# Nanobody substitutions at the interface with a PqqD family protein

The target was a PqqD family protein from Mediterraneibacter.

Target sequence: MKKEKGYILKRIADEYNIFPCGEKAEETQEVLTLSESAAWIYEHVEEADSVKVLAELLSEEYGIRAEEVLQDVQEVIDFLQEKGIVSPF

Starting nanobody, numbered sequentially rather than by an antibody scheme: QVQLVESGGGLVQAGGSLRLSCTASGRTFSILTVAWFRQAPGKEREFLATVRWGKGTTYYMDSVKGRFTISRDKGKNTVYLQMDSLKPEDTAVYYCTAKTVSVQPEEYWGQGTQVTVSS

A model of the two together, with the target as the first chain:
């Protein structure tokens, strides 16, 4: 899965925010606030070819059970795709 | 959905110790971290300590480091706050919170348990 160009993720005061930058900032000024886990998923989307693989990576990082959070990970990916921040699989 | 219930609060003499419990129910498998906060009368809510649910990694604010210990028992779905060397200034309502896998920032909060430290 690919990150769309023209976005940057920054941590500000314990919040994770995605900002448009460069030419993308001329098209939109929407800033997206993400949870810590959603930000982590965004940072690792290019390491995975499926939601299942992302859930397994999250499981390794946080010690949670991948199969138990598949739908939660899917919801994060659906949100990022709908906002045009990541490409479809 | 996660529900949290604190217990173990009460009245204790200065210099004493108390162990608080925070028991989680619901989608506990999705919990990433649990934290303790407190709020004294007329003051803002204060972050104290946090633990990663799966790995057990902890972090403490300097104000409580060395006196308070956070731990968890995955088998009981419970996080503890062991409070030692208590001072009257520690008098507050103590809350536990949980963060889960989610899109936007989302925290689940318990109802709180009162801790009163007498001099």
């Amino acid at each position: 899965m690919k990150k769309e160009k023209g976005y940057i993720l920054k941590r500000i005061a314990d919040e994770y925010n995605i900002f448009p930058c460069g030419e993308k900032a001329e098209e939109t000024q929407e800033v997206l606030t993400l949870s810590e886990s959603a930000a982590w998923i965004y940072e690792h989307v290019e390491e995975a070819d499926s939601v299942k693989v992302l859930a397994e990576l999250l499981s390794e990082e946080y010690g949670i059970r991948a199969e138990e959070v598949l739908q939660d990970v899917q919801e994060v990916i659906d949100f990022l795709q709908e906002k045009g921040i990541v490409s479809p699989f | 959905q996660v529900q949290l219930v604190e217990s173990g609060g009460g009245l204790v003499q200065a210099g004493g110790s108390l162990r608080l419990s925070c028991t989680a129910s619901g989608r506990t498998f999705s919990i990433l971290t649990v934290a303790w906060f407190r709020q004294a009368p007329g003051k803002e809510r204060e972050f104290l300590a946090t633990v990663r649910w799966g790995k057990g990694t902890t972090y403490y604010m300097d104000s409580v480091k060395g006196r308070f210990t956070i731990s968890r028992d995955k088998g009981k779905n419970t996080v503890y706050l062991q409070m030692d060397s208590l001072k009257p200034e520690d008098t507050a309502v103590y809350y536990c919170t949980a963060k889960t896998v989610s899109v936007q920032p989302e925290e689940y909060w318990g109802q709180g348990t009162q801790v009163t430290v007498s001099s």

All structures and binding changes described here were computed, and none was checked by experiment.

## The flanks of the interface

The first mutant was S30T/P105M. The nanobody's Ser30, in CDR1, grazed target Val69 and Asp72, while Pro105, in CDR3, rested against target Thr33, Leu34 and Ser35. The modelled interface was about as stable as before, so the starting design stayed. Thr30 remained peripheral, and Met105 only brushed target Asp14 and Ser35. A new backbone hydrogen bond from nanobody Thr100 to target Ser37 may have offset the lost packing.

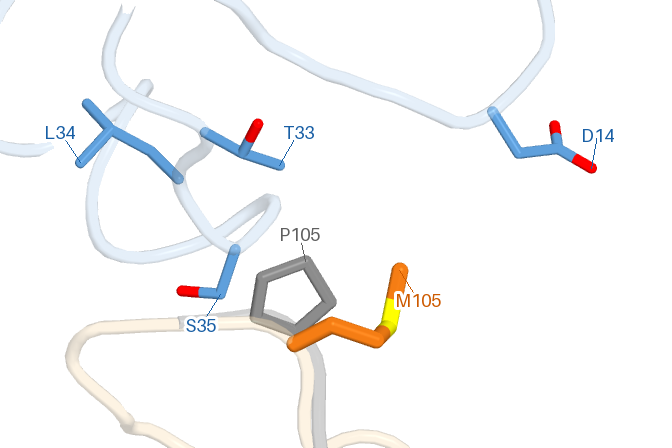
P105M near target Asp14, Thr33, Leu34 and Ser35, with the old side chain gray, the new one orange and target residues blue. The close-ups each come from a single predicted structure, whose polar contacts are dashed; the description keeps to bonds found in a majority of the models.

G54H/Q104F replaced Gly54 in CDR2, which skimmed target Tyr62 and Gly63, and Gln104, which skimmed target Thr33, Ser35 and Phe79. The predicted complex was tighter, and this became the best design so far. His54 lay against target Gly63 and Ile64, and Phe104 against Phe79. Either ring may have helped by burying more surface.

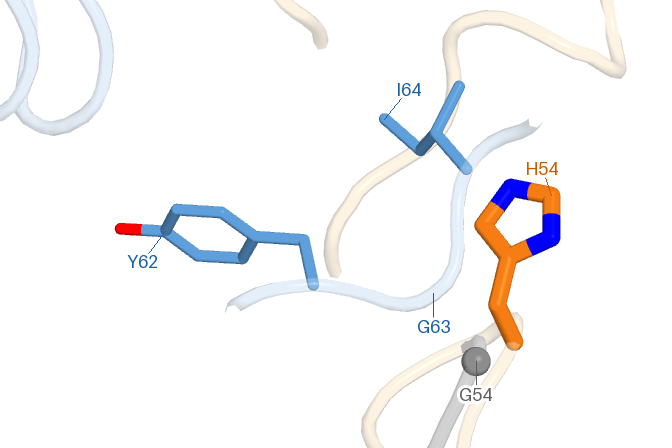
G54H beside target Tyr62, Gly63 and Ile64.

## The target surface around Ser35 and Asp72

In S30R/S102E, Ser30 had been lightly touching target Ile64, and Ser102 made backbone hydrogen bonds to target Ser35 and Ser37. Predicted binding was weakened. Glu102 kept those bonds, and Arg30 formed a salt bridge with target Asp72, but nanobody Arg27 lost its own. The arginines probably competed for one carboxylate.

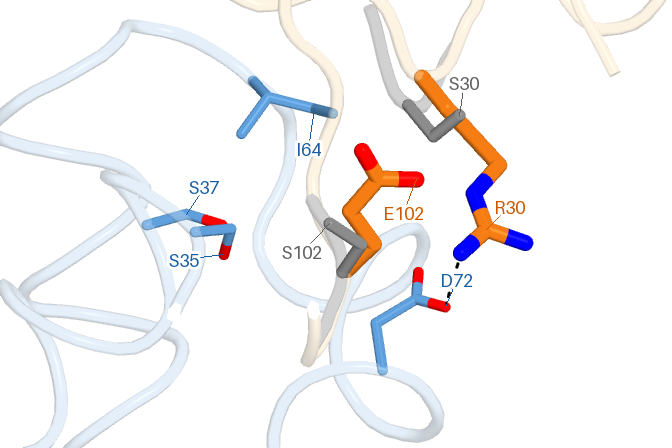
S30R/S102E with target Ser35, Ser37, Ile64 and Asp72.

V101L/V103P changed both CDR3 valines. Val101 sat against target Leu58, Val69 and Asp72; Val103 contacted target Val76 and Phe79 and shared a main-chain hydrogen bond with Ser35. The interface was predicted to be far less stable. No reliable pose emerged, though proline, lacking an amide hydrogen, could have disrupted the backbone pairing.

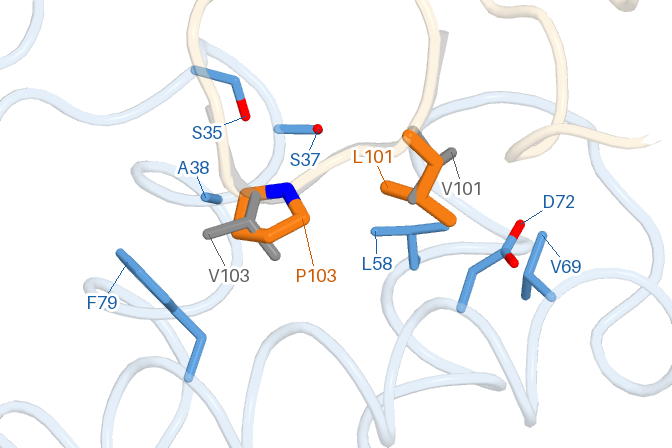
V101L/V103P with target Ser35, Leu58, Val69, Asp72 and Phe79.

S30D/S102N returned to the serines near target Ile64 and Ser35. The computed complex was weaker. Asn102 kept the backbone bonds and added a hydrogen bond to Ser35, but Asp30 sat close to target Asp72, where repulsion may have outweighed that gain.

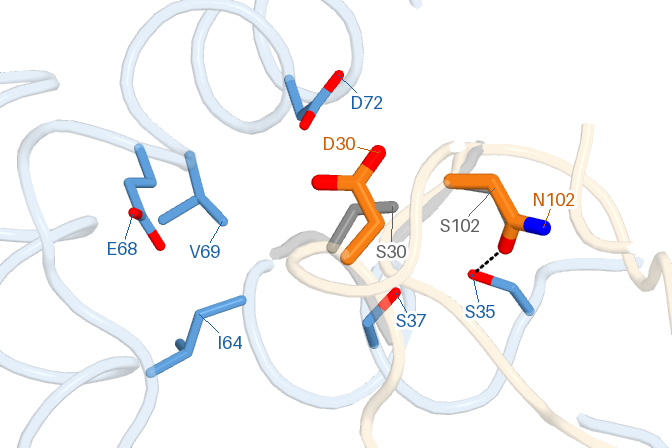
S30D/S102N with target Ser35, Ser37, Ile64 and Asp72.

S30E/P105R paired the lightly engaged Ser30 with the proline lying along target residues 33 to 35. Predicted binding was greatly weakened. Glu30 merely grazed target Ile64, while Arg105 formed a salt bridge with target Asp14 and leaned on Glu15. The pose shifted, separating Arg27 from target Asp72 and Val101 from target Leu58, which likely cost more than the new bridge returned.

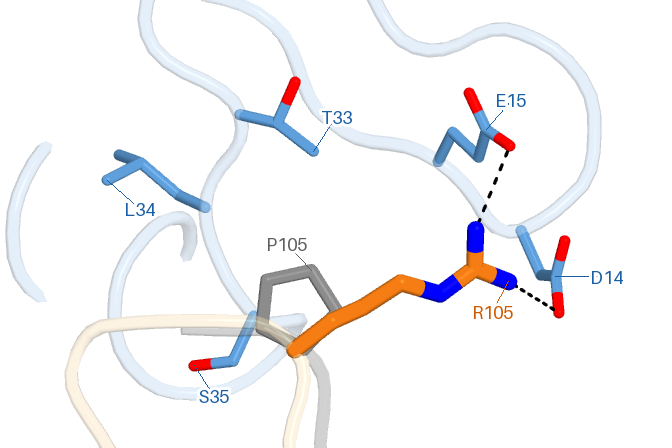
P105R with target Asp14, Glu15 and residues 33 to 35.

F104R/P105L replaced that proline again, along with the ring on target Phe79. The modelled interface was much less stable. Neither new side chain made more than glancing contact. Since the first mutant had tolerated losing the proline, exchanging aromatic packing for a charge was the likelier cause.

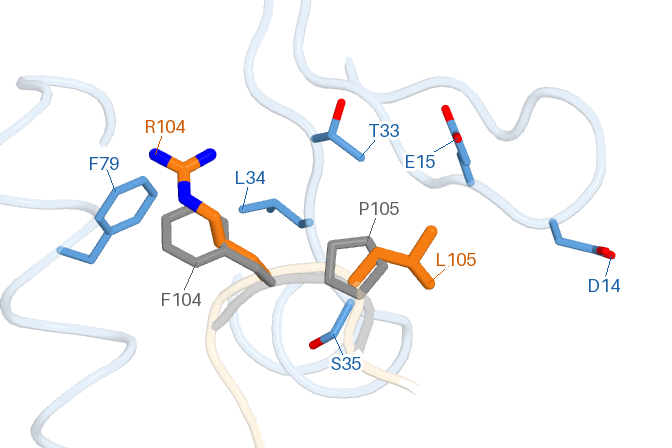
F104R/P105L near target Glu15, Leu34, Ser35 and Phe79.

## The helices bearing target Glu61, Glu68 and Phe79

R52F/V101S removed Arg52, which held target Glu61 by a salt bridge and a hydrogen bond to its backbone, and the valine against target Leu58, Val69 and Asp72. The predicted complex was far weaker. The nanobody could not be placed with confidence, so contacts offered no explanation, although a small polar serine would seem poorly suited to that largely nonpolar patch.

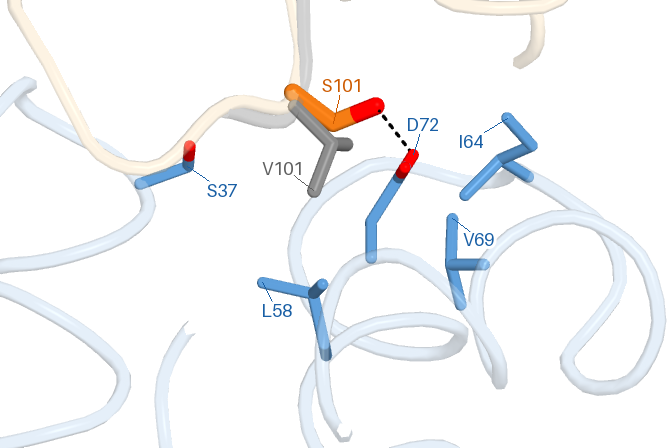
V101S with target Leu58, Val69 and Asp72.

F29M/V103F altered Phe29, which lay on target Glu68, and the valine facing target Val76 and Phe79. Computed binding was weakened. Met29 still touched Glu68, and Phe103 additionally reached target Leu34 and Leu80, but nanobody Arg52 let go of Glu61. The extra bulk may have disturbed the fit elsewhere.

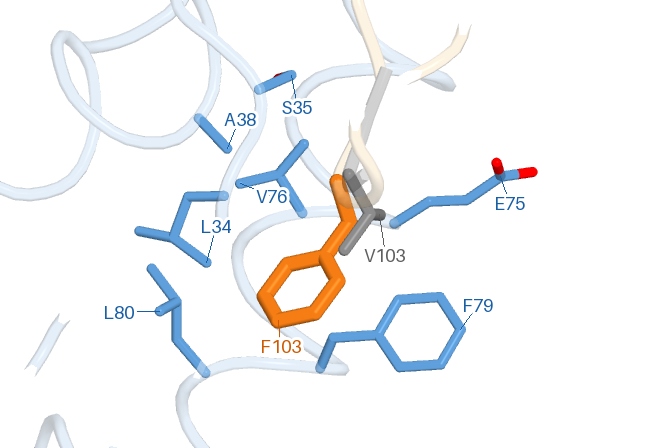
V103F among target Leu34, Val76, Phe79 and Leu80.

F29S/R52I replaced the ring on target Glu68 and the arginine paired with target Glu61. The modelled interface was far more stable, and both substitutions joined the best design so far. Ser29 hydrogen-bonded to Glu68, nanobody Ser30 settled against it, and Arg27 gained a salt bridge to it and a hydrogen bond to its backbone. Ile52 packed against target Tyr62, while Val101 left target Leu58. The small serine plausibly let CDR1 close around the glutamate, though neither substitution was tested alone.

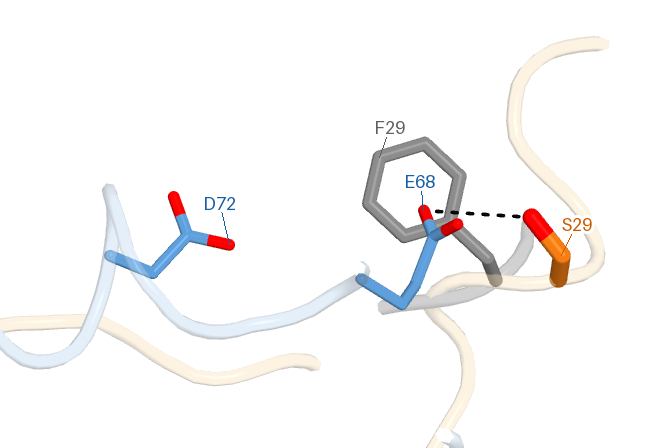
F29S beside target Glu68 and Asp72.

## The surfaces around target Tyr62 and Val76

L32W/V103M enlarged nanobody Leu32, which rested on target Tyr62 and Ile64, and Val103, still on target Val76 and Phe79. The computed complex was much weaker. Trp32 traded Ile64 for target Ser37 and Leu58, and Met103 added target Leu34, Ala38 and Leu80. However, Glu68 lost its salt bridge with Arg27, its hydrogen bond with Ser29 and its packing with Ser30, suggesting that the new contacts came at CDR1's expense.

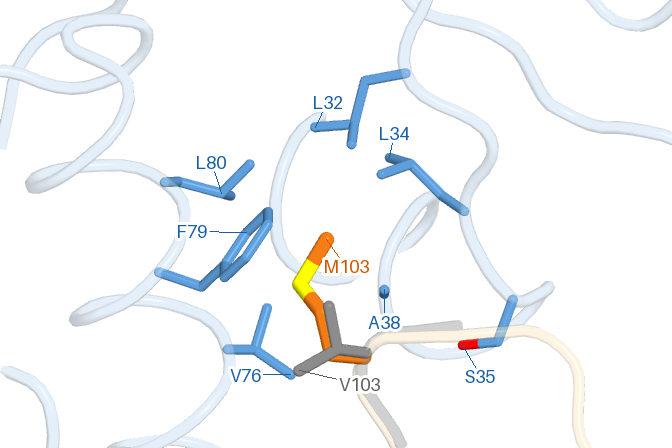
V103M among target Leu34, Ala38, Val76, Phe79 and Leu80.

L32F/V103T changed the same two packing residues. Predicted binding was again greatly weakened. Both replacements kept the old contacts, and Phe32 added target Glu36 and Ser37. Yet the Arg27 bridge and Ser30 packing at Glu68 disappeared, as did the contact of nanobody Thr33 with target Tyr62. CDR1 may have been unsettled, and threonine's hydroxyl may have suited its nonpolar surroundings poorly.

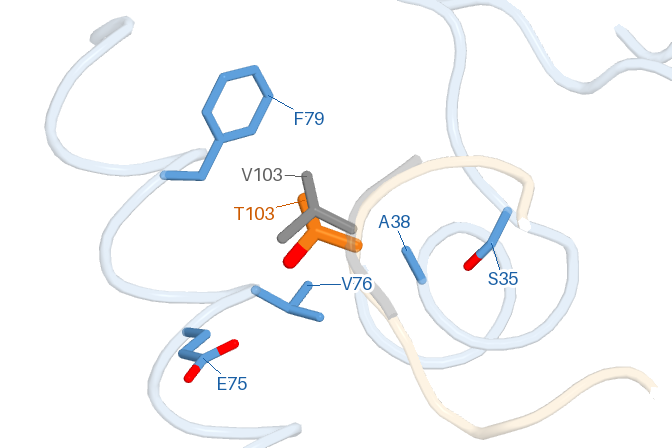
V103T near target Ser35, Val76 and Phe79.

S29N/L32M exchanged the serine bonded to target Glu68 and the leucine on target Tyr62 and Ile64. The modelled interface was far less stable. Asn29 preserved the hydrogen bond, but Met32 left Ile64 for target Ser37. The same Arg27, Ser30 and Thr33 contacts were lost from CDR1, suggesting that this loop depended on precise side-chain shapes.

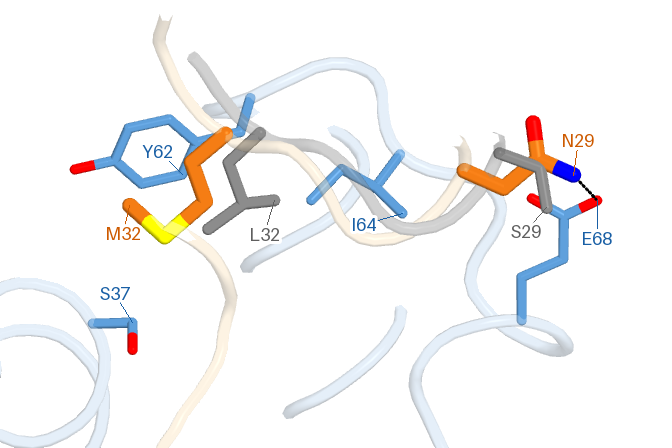
S29N/L32M with target Ser37, Tyr62, Ile64 and Glu68.

S29F/F104Q restored two starting residues, removing the serine's bond to target Glu68 and the ring on target Phe79. The predicted complex was weaker. Phe29 lay on Glu68 while Arg27 and Ser30 lost their hold there, and Gln104 only brushed target Thr33 and Ser35. Either reversal could have contributed.

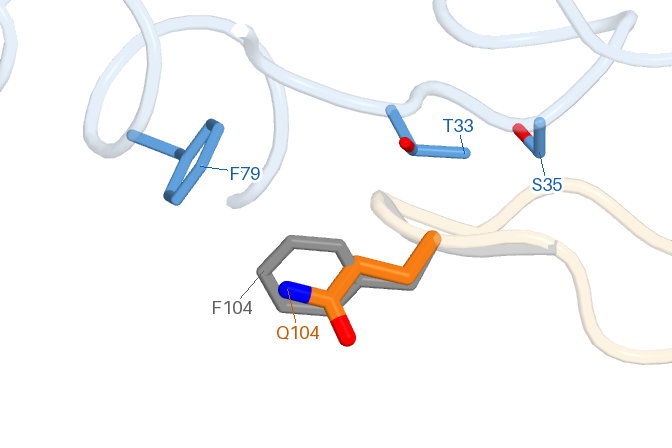
F104Q beside target Thr33, Ser35 and Phe79.

T33S/V103I trimmed nanobody Thr33, which touched target Tyr62, and lengthened the valine on target Val76 and Phe79. Computed binding fell sharply. Ser33 made no consistent contact; Ile103 added target Glu75, but Arg27 and Ser30 again disengaged from Glu68. Even a methyl group lost or gained apparently mattered to the fit.

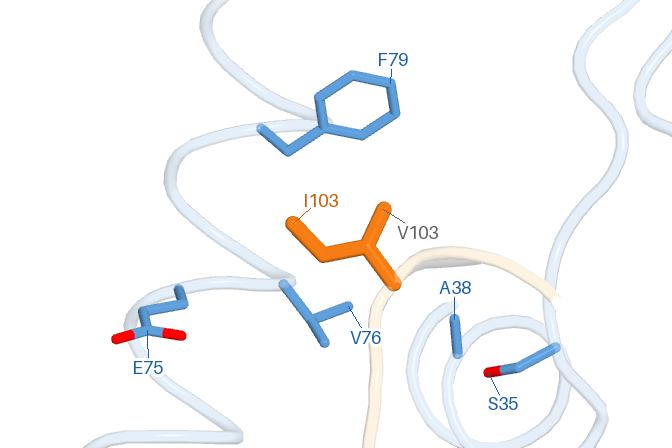
V103I near target Glu75, Val76 and Phe79.

L32N/K99Y replaced the leucine on target Tyr62 and Ile64, together with Lys99 in CDR3, which formed a salt bridge with target Glu36. The interface was predicted to be much less stable. With no trustworthy pose, the cause remained uncertain, though losing both a hydrophobic contact and a charge pair was a plausible one.

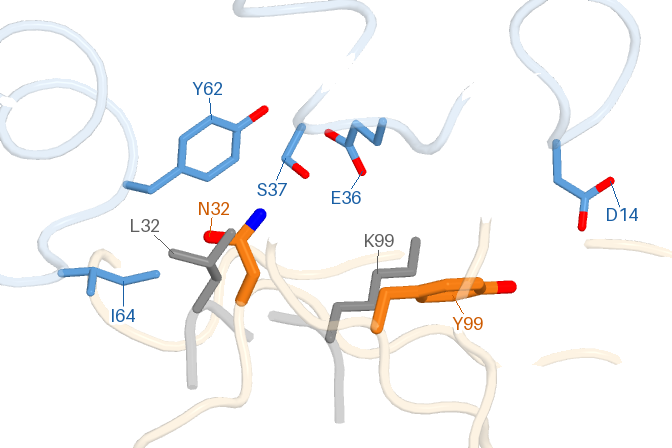
L32N/K99Y with target Glu36, Tyr62 and Ile64.

## The whole interface

The best design overall was F29S/R52I/G54H/Q104F. It was predicted to bind far better than the starting nanobody, and its interface was modelled with moderate confidence.

Final sequence: QVQLVESGGGLVQAGGSLRLSCTASGRTSSILTVAWFRQAPGKEREFLATVIWHKGTTYYMDSVKGRFTISRDKGKNTVYLQMDSLKPEDTAVYYCTAKTVSVFPEEYWGQGTQVTVSS

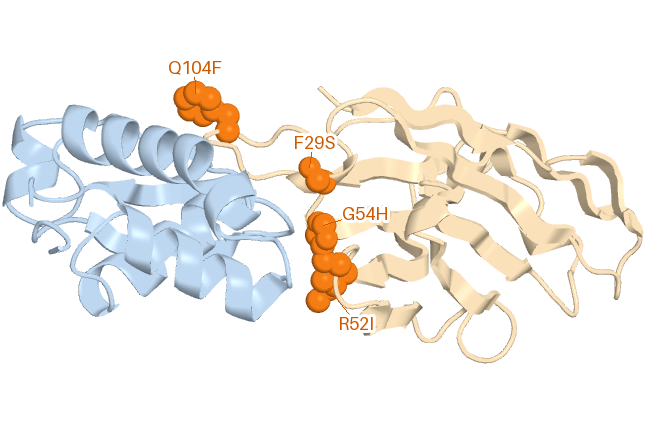
The final complex, with the target pale blue, the nanobody pale orange and side chains that differ from the start as orange spheres.

The predictions favored a CDR3 with backbone hydrogen bonds from positions 102 and 103 to the target around Ser35 and Ser37. Compact valines at 101 and 103 met target Val69 and Val76, an aromatic ring at 104 covered Phe79, and Lys99 paired with Glu36. Around target Tyr62 to Ile64, they favored close packing by nanobody Leu32, Thr33, Ile52 and His54. At the target's acidic Glu68 and Asp72, they favored the positive Arg27, supported by small, neutral, polar residues at 29 and 30.

They disfavored charges at nanobody position 30, arginine at 104 or 105, and every tested replacement of Leu32, Val101 or Val103, although substitutions always came in pairs, so each preference remained an inference. Above all, extra local contacts did not improve predicted binding when Arg27 lost a salt bridge to the target's acidic helix.